# Fitting a nanobody to a Corynebacterium carrier domain

The surface covered by this nanobody was largely helical, a strip of hydrophobic side chains bordered by charged residues and a short loop. It belonged to a carrier domain-containing protein from Corynebacterium. All structures and binding effects described here came from computer models, and none was measured.

Target sequence: MELSQRLNLGDLGKLVDAPSTDTSTESEGTDAFSRLAALIERITGEKDGVHRESRLSDVDVSSLDRVELAIRIEDEFGARVTEQIYDEYDTVGQLAEYLEEHQ

Starting nanobody: EVQLVESGGGLVQAGGSLRLSCAASGFTSSIYVRTWYRQAPGKEREWVAAITSGGILWYADSVKGRFTISRDNSKNTVYLQMNSLKPEDTAVYYCNVKELYPHYGGENYWGQGTQVTVSS

Folding the sequences together gives this model.
Amino acid sequence: MELSQRLNLGDLGKLVDAPSTDTSTESEGTDAFSRLAALIERITGEKDGVHRESRLSDVDVSSLDRVELAIRIEDEFGARVTEQIYDEYDTVGQLAEYLEEHQ
Amino acid sequence: EVQLVESGGGLVQAGGSLRLSCAASGFTSSIYVRTWYRQAPGKEREWVAAITSGGILWYADSVKGRFTISRDNSKNTVYLQMNSLKPEDTAVYYCNVKELYPHYGGENYWGQGTQVTVSS
């Protein structure tokens, strides 16, 4: 059997060789994105759904959840978040950049 | 225990104004949201305006430009100034406080409500 016919076994190995997903939820990173993602996940109750490209609407943050998020951000980062800030910084990654600049 | 007392409701003609008050006692968290909700007969309760412990103001689209939430921390009281009232603003208005805990959602407390009736 040639090496190319062993690709089926290698394909299974590639599927099981995927890097482990981040399962540590107590590890709040020191960077603004990781800290912000943790707050969002606590509010929504969902894990591993928040990426830098995520919009708050895409991760099921309701309008009243946005009010709770804003106060938790103020507590965590010391930054004020208004309705206009949510409009200007459309993704979680963009909001995290705003928070880094306004700590 | 947390206690909330609304006042200031009543009957008013369309285009008129009312000011609601919600005096609170007993909550101890430094992180909280104070919110006005309303519920018209046969409809779901909806939020109207909120003020955070940090003083940031939030409004539902249906009331922007007409309603103003404010607070007096020395009295633990929030207010809802309602101007340019319409018959569709007729509802029981409830105040709420949500105390926020660091690793959990929080605890909600409700007042008994005050009736606002706007006649055409």

Residues are numbered sequentially along each chain, without an antibody numbering scheme. Initially, the binder's CDR1 and CDR2 lay over target Val67 and Ile71, CDR3 met Glu68 and Arg72, and the framework covered Leu64. Each round was built on and compared with the incumbent, the best design up to that point.

## Round 1: P102L/Y104W

In the binder's CDR3, Pro102 grazed target Arg42 and Tyr104 grazed target Arg72. P102L/Y104W tended to leave predicted binding alone, and the incumbent stayed. Trp104 spread over target Leu39, Arg42, Ile43 and Arg72, while Leu102 found no stable partner. Binder Ile31 lost its contacts and Gly105 its backbone hydrogen bond, which may have offset the added packing.

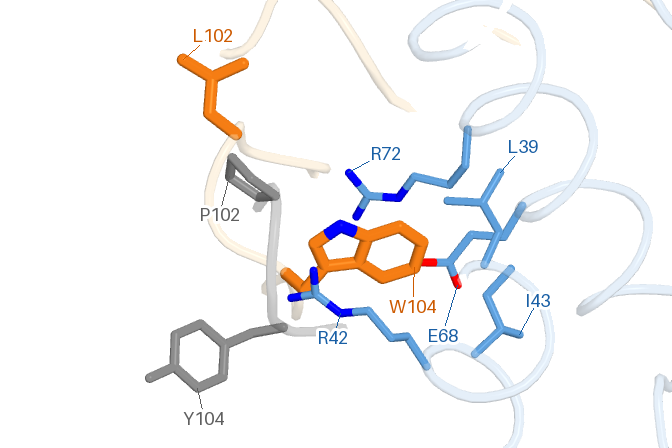
P102L/Y104W near target Leu39, Arg42, Ile43 and Arg72, with old side chains gray, new ones orange and target residues blue. Each close-up shows one of several predicted models, with close polar atoms joined by dashes; the text follows the consensus of the predictions, so the two can differ.

## Round 2: I56K/H103F

Binder Ile56, in CDR2, rested against target Arg80 and Thr82, while His103 in CDR3 brushed target Arg42. I56K/H103F was a predicted loss for binding and was discarded. The variant could not be placed reliably. A lysine beside the positive Arg80 might have been repelled, but either replacement could have been responsible.

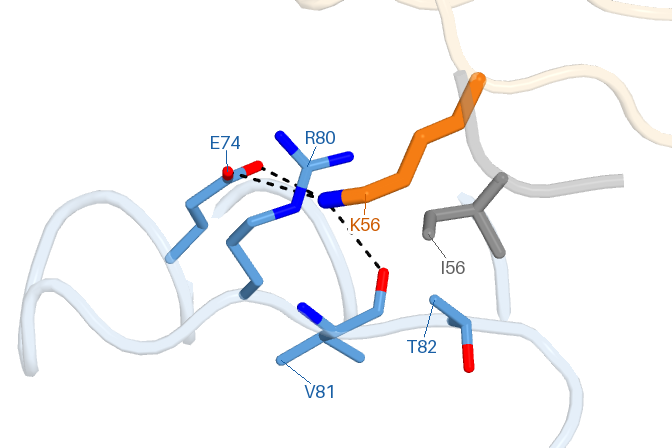
I56K near target Glu74, Arg80, Val81 and Thr82.

## Round 3: Y101F

Tyr101 of the binder's CDR3 hydrogen-bonded through its backbone to target Arg72. Under Y101F, predicted affinity hardly moved, and the incumbent remained. The bond survived, as expected for one that never involved the tyrosine hydroxyl, although binder Leu100 lost contact with target Ile71.

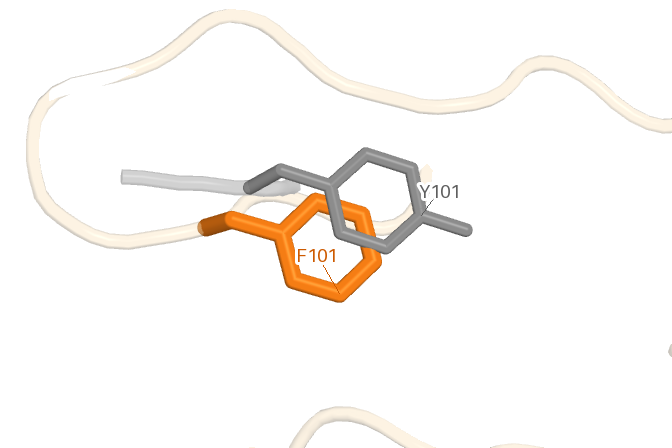
Y101F, with no target residue close enough to be drawn.

## Round 4: A50F/I56Y

In CDR2, binder Ala50 lightly touched target Val67, and Ile56 lay against the target's Arg80 and Thr82. Where A50F/I56Y was made, predicted affinity fell sharply, and the pair was rejected. No dependable binding orientation emerged. Two new aromatic rings may have been more than this part of the interface could accommodate.

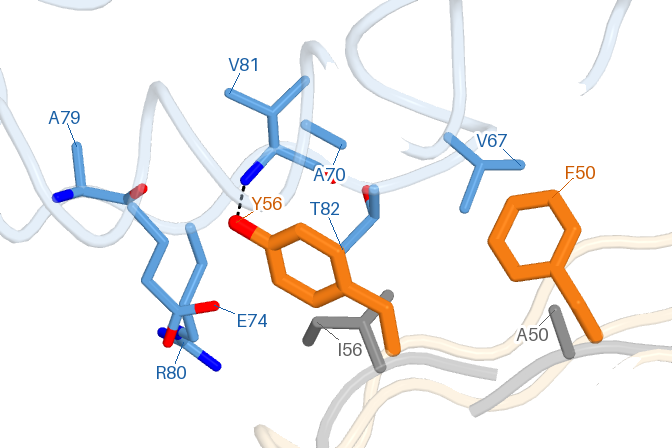
A50F/I56Y near target Val67, Ala70, Arg80 and Thr82.

## Round 5: L100N

Binder Leu100, in CDR3, contacted target Glu68, Ile71 and Arg72. L100N tended to worsen predicted binding, so leucine was retained. The models gave no trustworthy arrangement of the complex. Asparagine is similar in size but polar, and probably made a poor cover for Ile71 and the hydrocarbon stems of its charged neighbors.

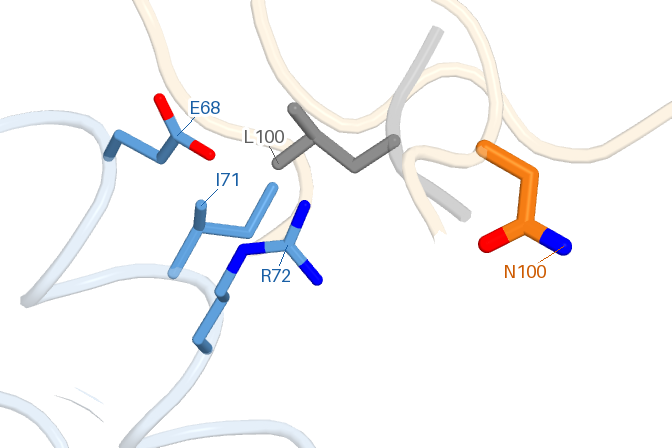
L100N, laid onto the earlier design's pose, with target Glu68, Ile71 and Arg72.

## Round 6: T52M/S53Y

Thr52 of the binder's CDR2 sat against target Ile71, which Ser53 only skimmed. By the models' account, T52M/S53Y was a large loss for binding, and it was dropped. The binder's placement became uncertain. Both replacements added bulk and removed a small hydroxyl-bearing side chain, and either change might have disturbed the fit.

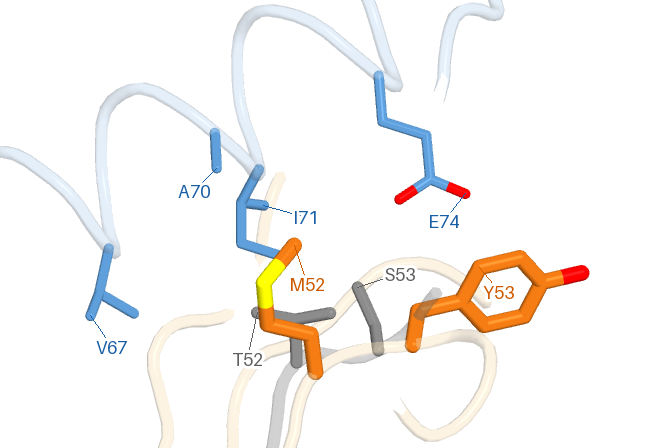
T52M/S53Y near target Val67, Ala70, Ile71 and Glu74.

## Round 7: K98L

Binder Lys98, in CDR3, formed a salt bridge with target Glu68. Under K98L, computed affinity stayed about level, and the incumbent held. Leucine made only glancing contact with Glu68. The bridge apparently contributed little overall, perhaps because pairing two charges costs them some of their favorable contact with water.

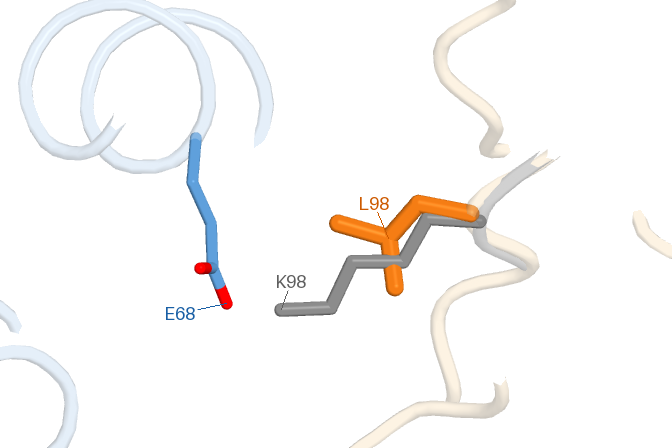
K98L and target Glu68, with the old binder laid onto the new pose.

## Round 8: V33I/G106S

Binder Val33, in CDR1, lay on target Val67 and Ile71, whereas Gly106 in CDR3 had no lasting contact. With V33I/G106S, predicted affinity climbed steeply, and this variant became the incumbent. Ile33 kept both partners and also reached target Glu68, while binder Leu100 let go of Ile71. Isoleucine's extra carbon plausibly filled space over the helix. Ser106 remained off the target, but it could have influenced the loop's shape, so the credit belonged to the pair.

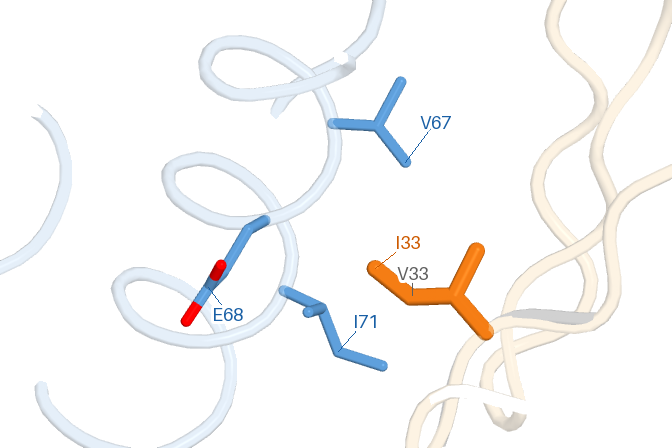
V33I with target Val67, Glu68 and Ile71, the old binder laid onto the new pose.

## Round 9: T52I/Y104W

Binder Thr52 touched target Ile71, and Tyr104 now leaned on target Leu39 and Arg42. T52I/Y104W tended to worsen predicted binding greatly and was not kept. Ile52 still met Ile71, and Trp104 added target Ile43 and Arg72, but binder Tyr101 and Gly105 lost their backbone hydrogen bonds to Arg72. Since tryptophan had been tolerated in round 1, suspicion fell on Ile52, although the background and partner replacement differed.

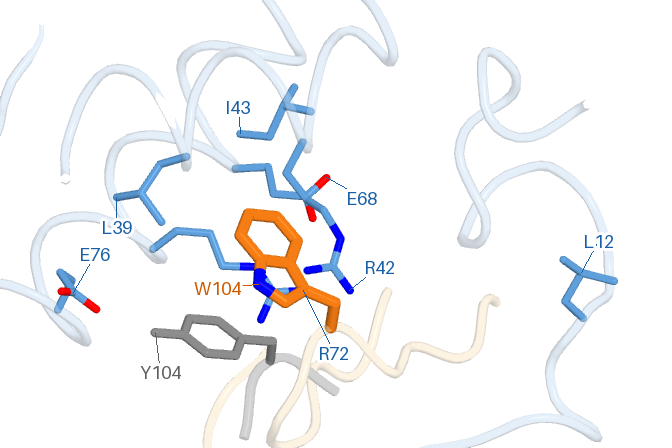
Y104W near target Leu39, Arg42, Ile43 and Arg72.

## Round 10: G54S/Y104M

The backbone of binder Gly54, in CDR2, hydrogen-bonded to target Arg80, while Tyr104 covered target Leu39 and Arg42. G54S/Y104M was a predicted gain for binding and became the incumbent. Ser54 formed a hydrogen bond with target Glu74, and Met104 kept the tyrosine's partners. A hydroxyl suits a carboxylate, and flexible methionine can adapt to an uneven surface, so either might have helped.

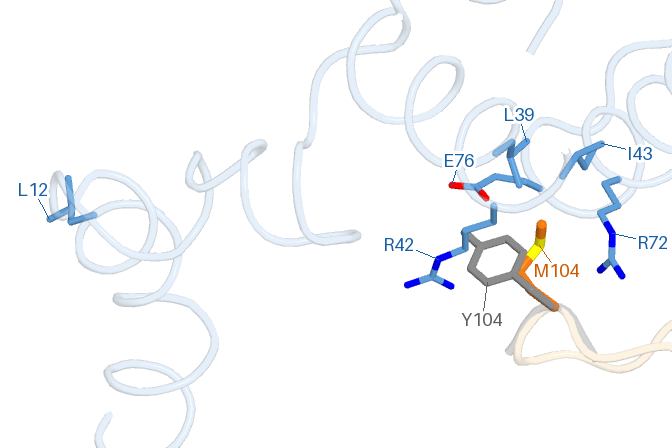
Y104M near target Leu39, Arg42, Ile43 and Arg72.

## Round 11: T52V/G105E

Binder Thr52 adjoined target Ile71, and the backbone of Gly105 in CDR3 bonded to target Arg72. Under T52V/G105E, predicted affinity moved far downward, leaving the incumbent in place. Val52 still touched Ile71, but Glu105 found no steady partner despite its charge. The binder also lost the Ser54 bond to Glu74 and the Ile31 contact with Ile71, although Leu100 regained Ile71. Valine nearly matches threonine in shape, so the missing hydroxyl may have mattered, as may the loss of glycine's flexibility.

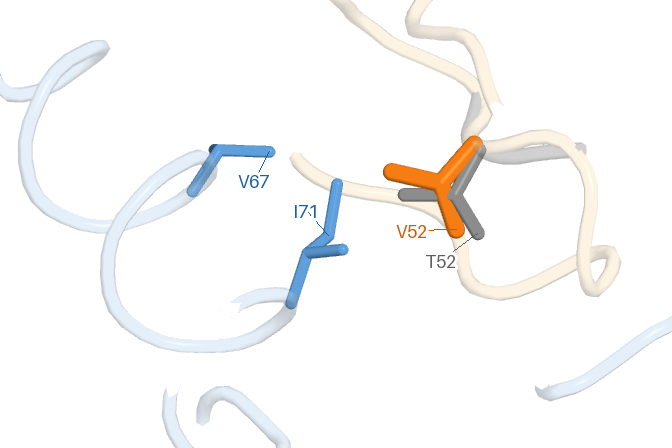
T52V with target Val67 and Ile71, the old binder laid onto the new pose.

## Round 12: I31R/G105E

Binder Ile31, in CDR1, contacted target Ile71 and Asp75, and Gly105 bonded to target Arg72. Where I31R/G105E was made, modelled affinity slipped, and the pair was set aside. Arg31 kept both contacts and added a salt bridge to Asp75, but the binder shifted and Glu105 again lacked a partner. The new bridge apparently could not make up for these disturbances.

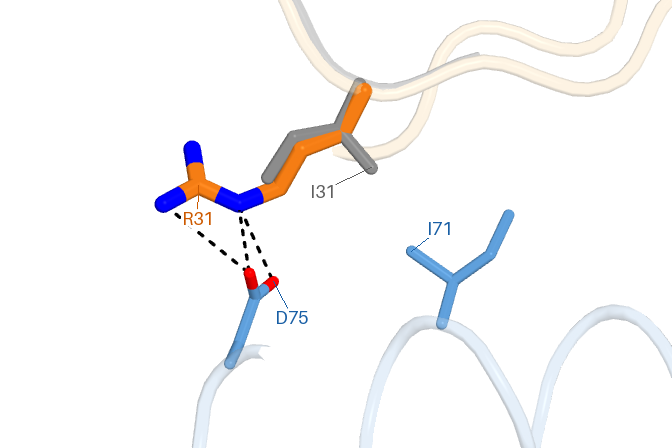
I31R with target Ile71 and Asp75, the old binder laid onto the new pose.

## Round 13: T35G/Y101F

Binder Thr35, in CDR1, brushed target Leu64, and Tyr101 made its backbone bond to target Arg72. T35G/Y101F tended to leave predicted binding unchanged, so the incumbent stood. Gly35 lost touch with the target, while Phe101 kept the bond. Binder Trp47 gained contact with Val67 as Ile31 lost Ile71. Neither the threonine side chain nor the tyrosine hydroxyl seemed essential.

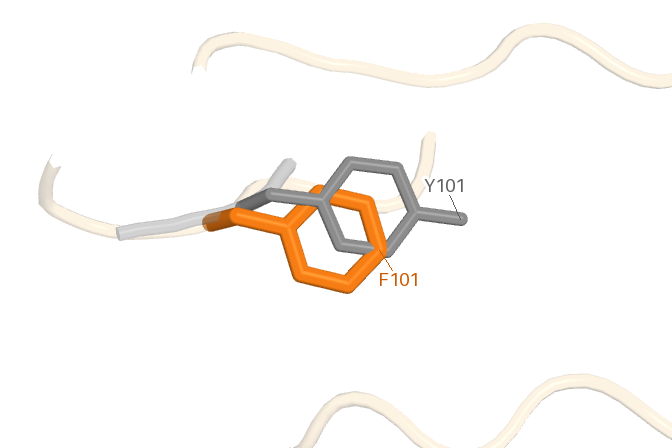
Y101F, shown without target residues because none lies close enough.

## Round 14: W58P

Binder Trp58, in CDR2, spanned target Val67, Ala70, Thr82, Glu83 and Tyr86. W58P was a severe predicted loss for binding and was rejected. The binder adopted a different orientation, with Pro58 against target Ser63, Leu64 and Val67. Proline removed a broad aromatic face and restricted the backbone, probably dislodging an anchor.

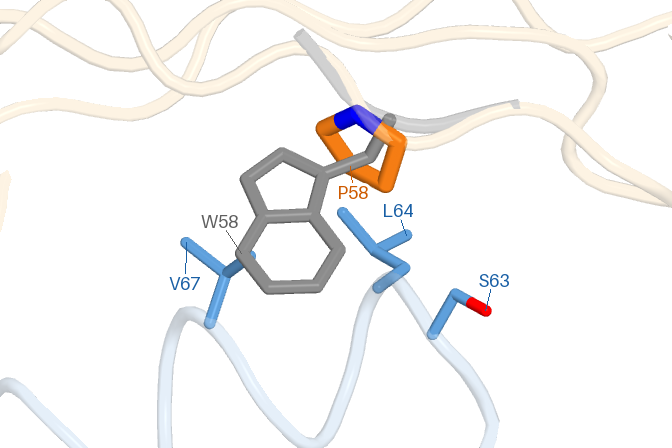
W58P with target Ser63, Leu64 and Val67, the old binder laid onto the new pose.

## Round 15: S54E/G105Q

Binder Ser54 hydrogen-bonded to target Glu74, as the Gly105 backbone did to target Arg72. Under S54E/G105Q, computed affinity dropped steeply, and neither replacement was kept. Glu54 had no stable contact, and Gln105 lay against target Arg42. The binder shifted, gaining a salt bridge from Lys98 to target Asp65 but pulling Trp58 off target Ala70 and Thr82. Repulsion between Glu54 and Glu74 was one plausible cause, and the loss of glycine another.

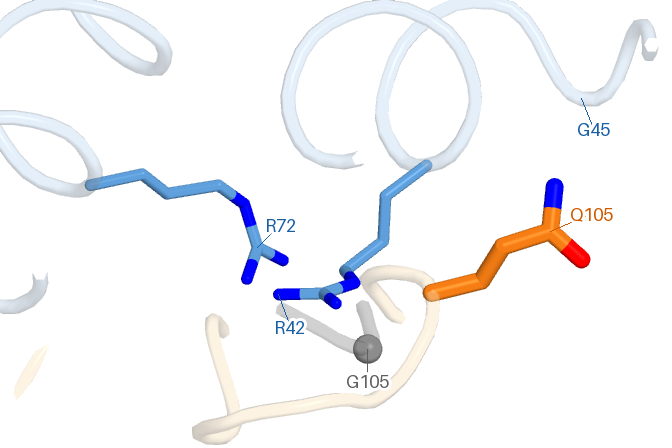
G105Q with target Arg42, Gly45 and Arg72, the old binder laid onto the new pose.

## Round 16: S53R/I56V

Binder Ser53 skimmed target Ile71, while Ile56 rested on target Arg80 and Thr82. With S53R/I56V, predicted affinity declined, and the incumbent was retained. Both new residues kept the same partners, so the contacts did not explain the result.

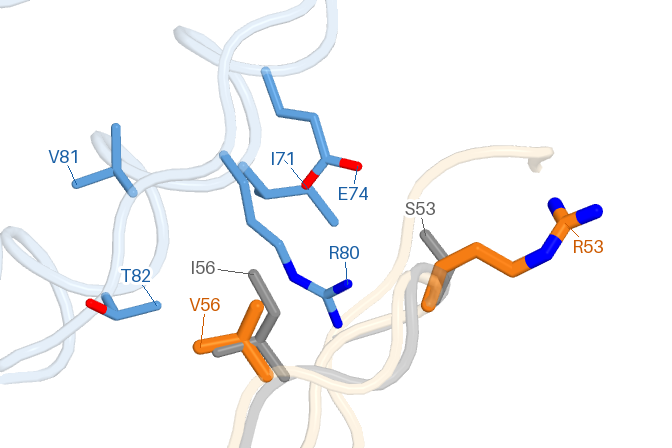
S53R/I56V near target Ile71, Glu74, Arg80 and Thr82.

## Round 17: W58F

Binder Trp58 filled the patch formed by target Val67, Ala70, Thr82, Glu83 and Tyr86. W58F tended to improve predicted binding and became the incumbent. Phe58 kept these partners except Thr82. Binder Ala50 settled against Val67, and the backbone of binder Tyr59 gained a hydrogen bond to Glu83. The smaller ring probably allowed a closer approach while preserving an aromatic face.

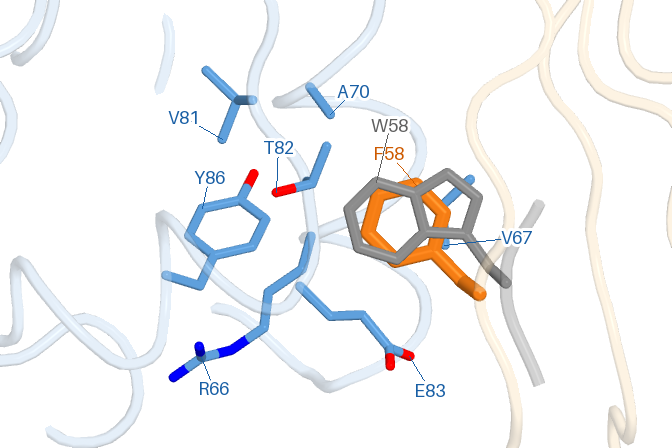
W58F among target Val67, Ala70, Thr82, Glu83 and Tyr86.

## Round 18: S54T/F58R

Binder Ser54 hydrogen-bonded to target Glu74 and, through its backbone, Arg80, while Phe58 covered target Val67, Ala70, Glu83 and Tyr86. S54T/F58R was a predicted setback for binding and was discarded. Thr54 preserved both bonds. Arg58 hydrogen-bonded to target Ser63 and formed a salt bridge with Glu83, but it left Ala70 and Tyr86 and approached the like-charged target Arg66. The binder's Trp47 and Tyr59 lost their hydrogen bonds too. The new polar contacts probably did not repay these costs, though Thr54 could have contributed.

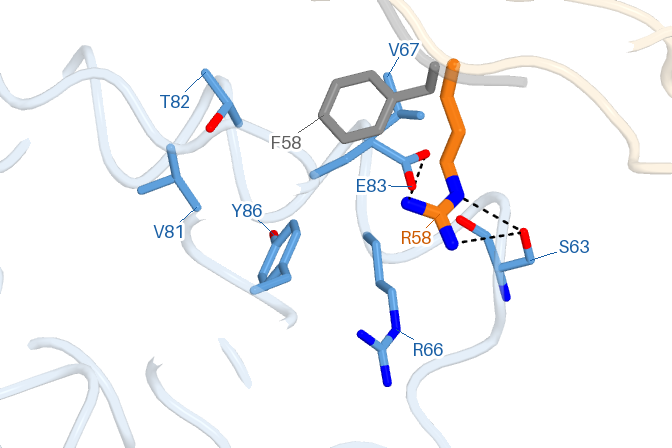
F58R near target Ser63, Arg66, Val67, Glu83 and Tyr86.

## Round 19: L57I/F58L

In CDR2, binder Leu57 grazed target Glu83, and Phe58 occupied the patch between target Val67 and Tyr86. Under L57I/F58L, predicted affinity moved sharply downward, and the incumbent stayed. Ile57 made no lasting contact, Leu58 kept only Val67, and the hydrogen bonds from binder Trp47 and Tyr59 disappeared. Leucine seemed unable to cover the patch as a ring did, although its effect was not separated from that of Ile57.

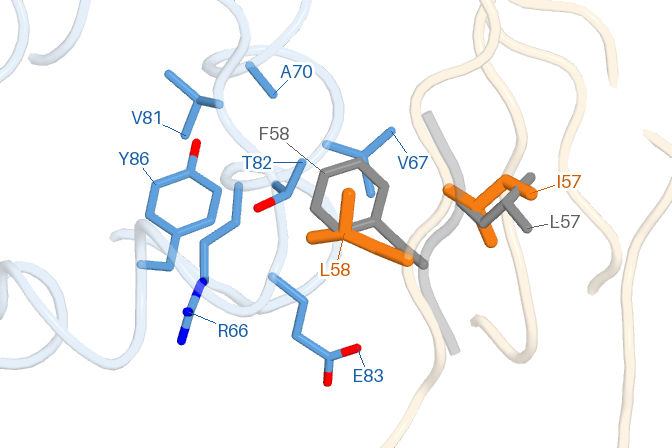
L57I/F58L near target Val67, Ala70, Glu83 and Tyr86.

## What the target wants from a binder

The best design came from round 17 and carried V33I/G54S/W58F/Y104M/G106S. It was predicted to bind far better than the starting nanobody, with a confidently modelled interface.

Final nanobody: EVQLVESGGGLVQAGGSLRLSCAASGFTSSIYIRTWYRQAPGKEREWVAAITSSGILFYADSVKGRFTISRDNSKNTVYLQMNSLKPEDTAVYYCNVKELYPHMGSENYWGQGTQVTVSS

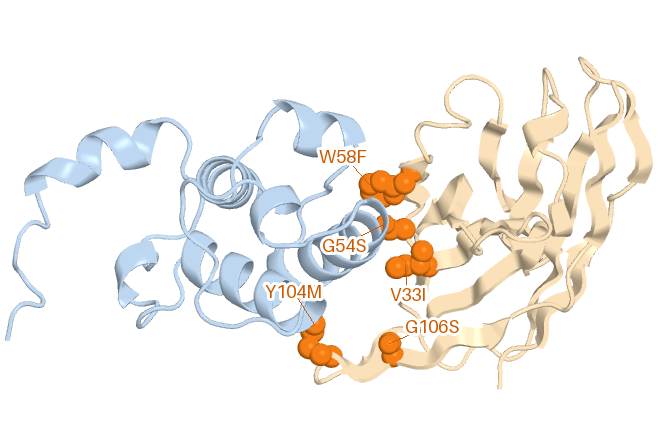
The final complex, with the target pale blue, the binder pale orange and side chains that differ from the start shown as orange spheres.

The predictions favored close hydrophobic cover of the target helix bearing Val67 and Ile71, with Ile33 over those residues and Leu100 alongside, against target Glu68 and Arg72. At binder position 58 they favored an aromatic ring, phenylalanine over tryptophan, reaching target Ala70, Glu83 and Tyr86. Around this core, the preferred design placed Ser54 by target Glu74, Ile56 on the Arg80 to Thr82 loop and Met104 against target Arg42 and Arg72. The choices at positions 33, 54, 104 and 106 were supported only as pairs.

The predictions also favored keeping binder Ala50, Thr52, Ser53, Ile56 and Gly105, since every variant that changed them fared worse, though always with a second replacement present. They disfavored asparagine at position 100, non-aromatic residues at 58, and designs that put a charge beside a like charge on the target. Salt bridges offered little: removing the one at binder position 98 made no clear difference, and variants that gained one were predicted to bind less well.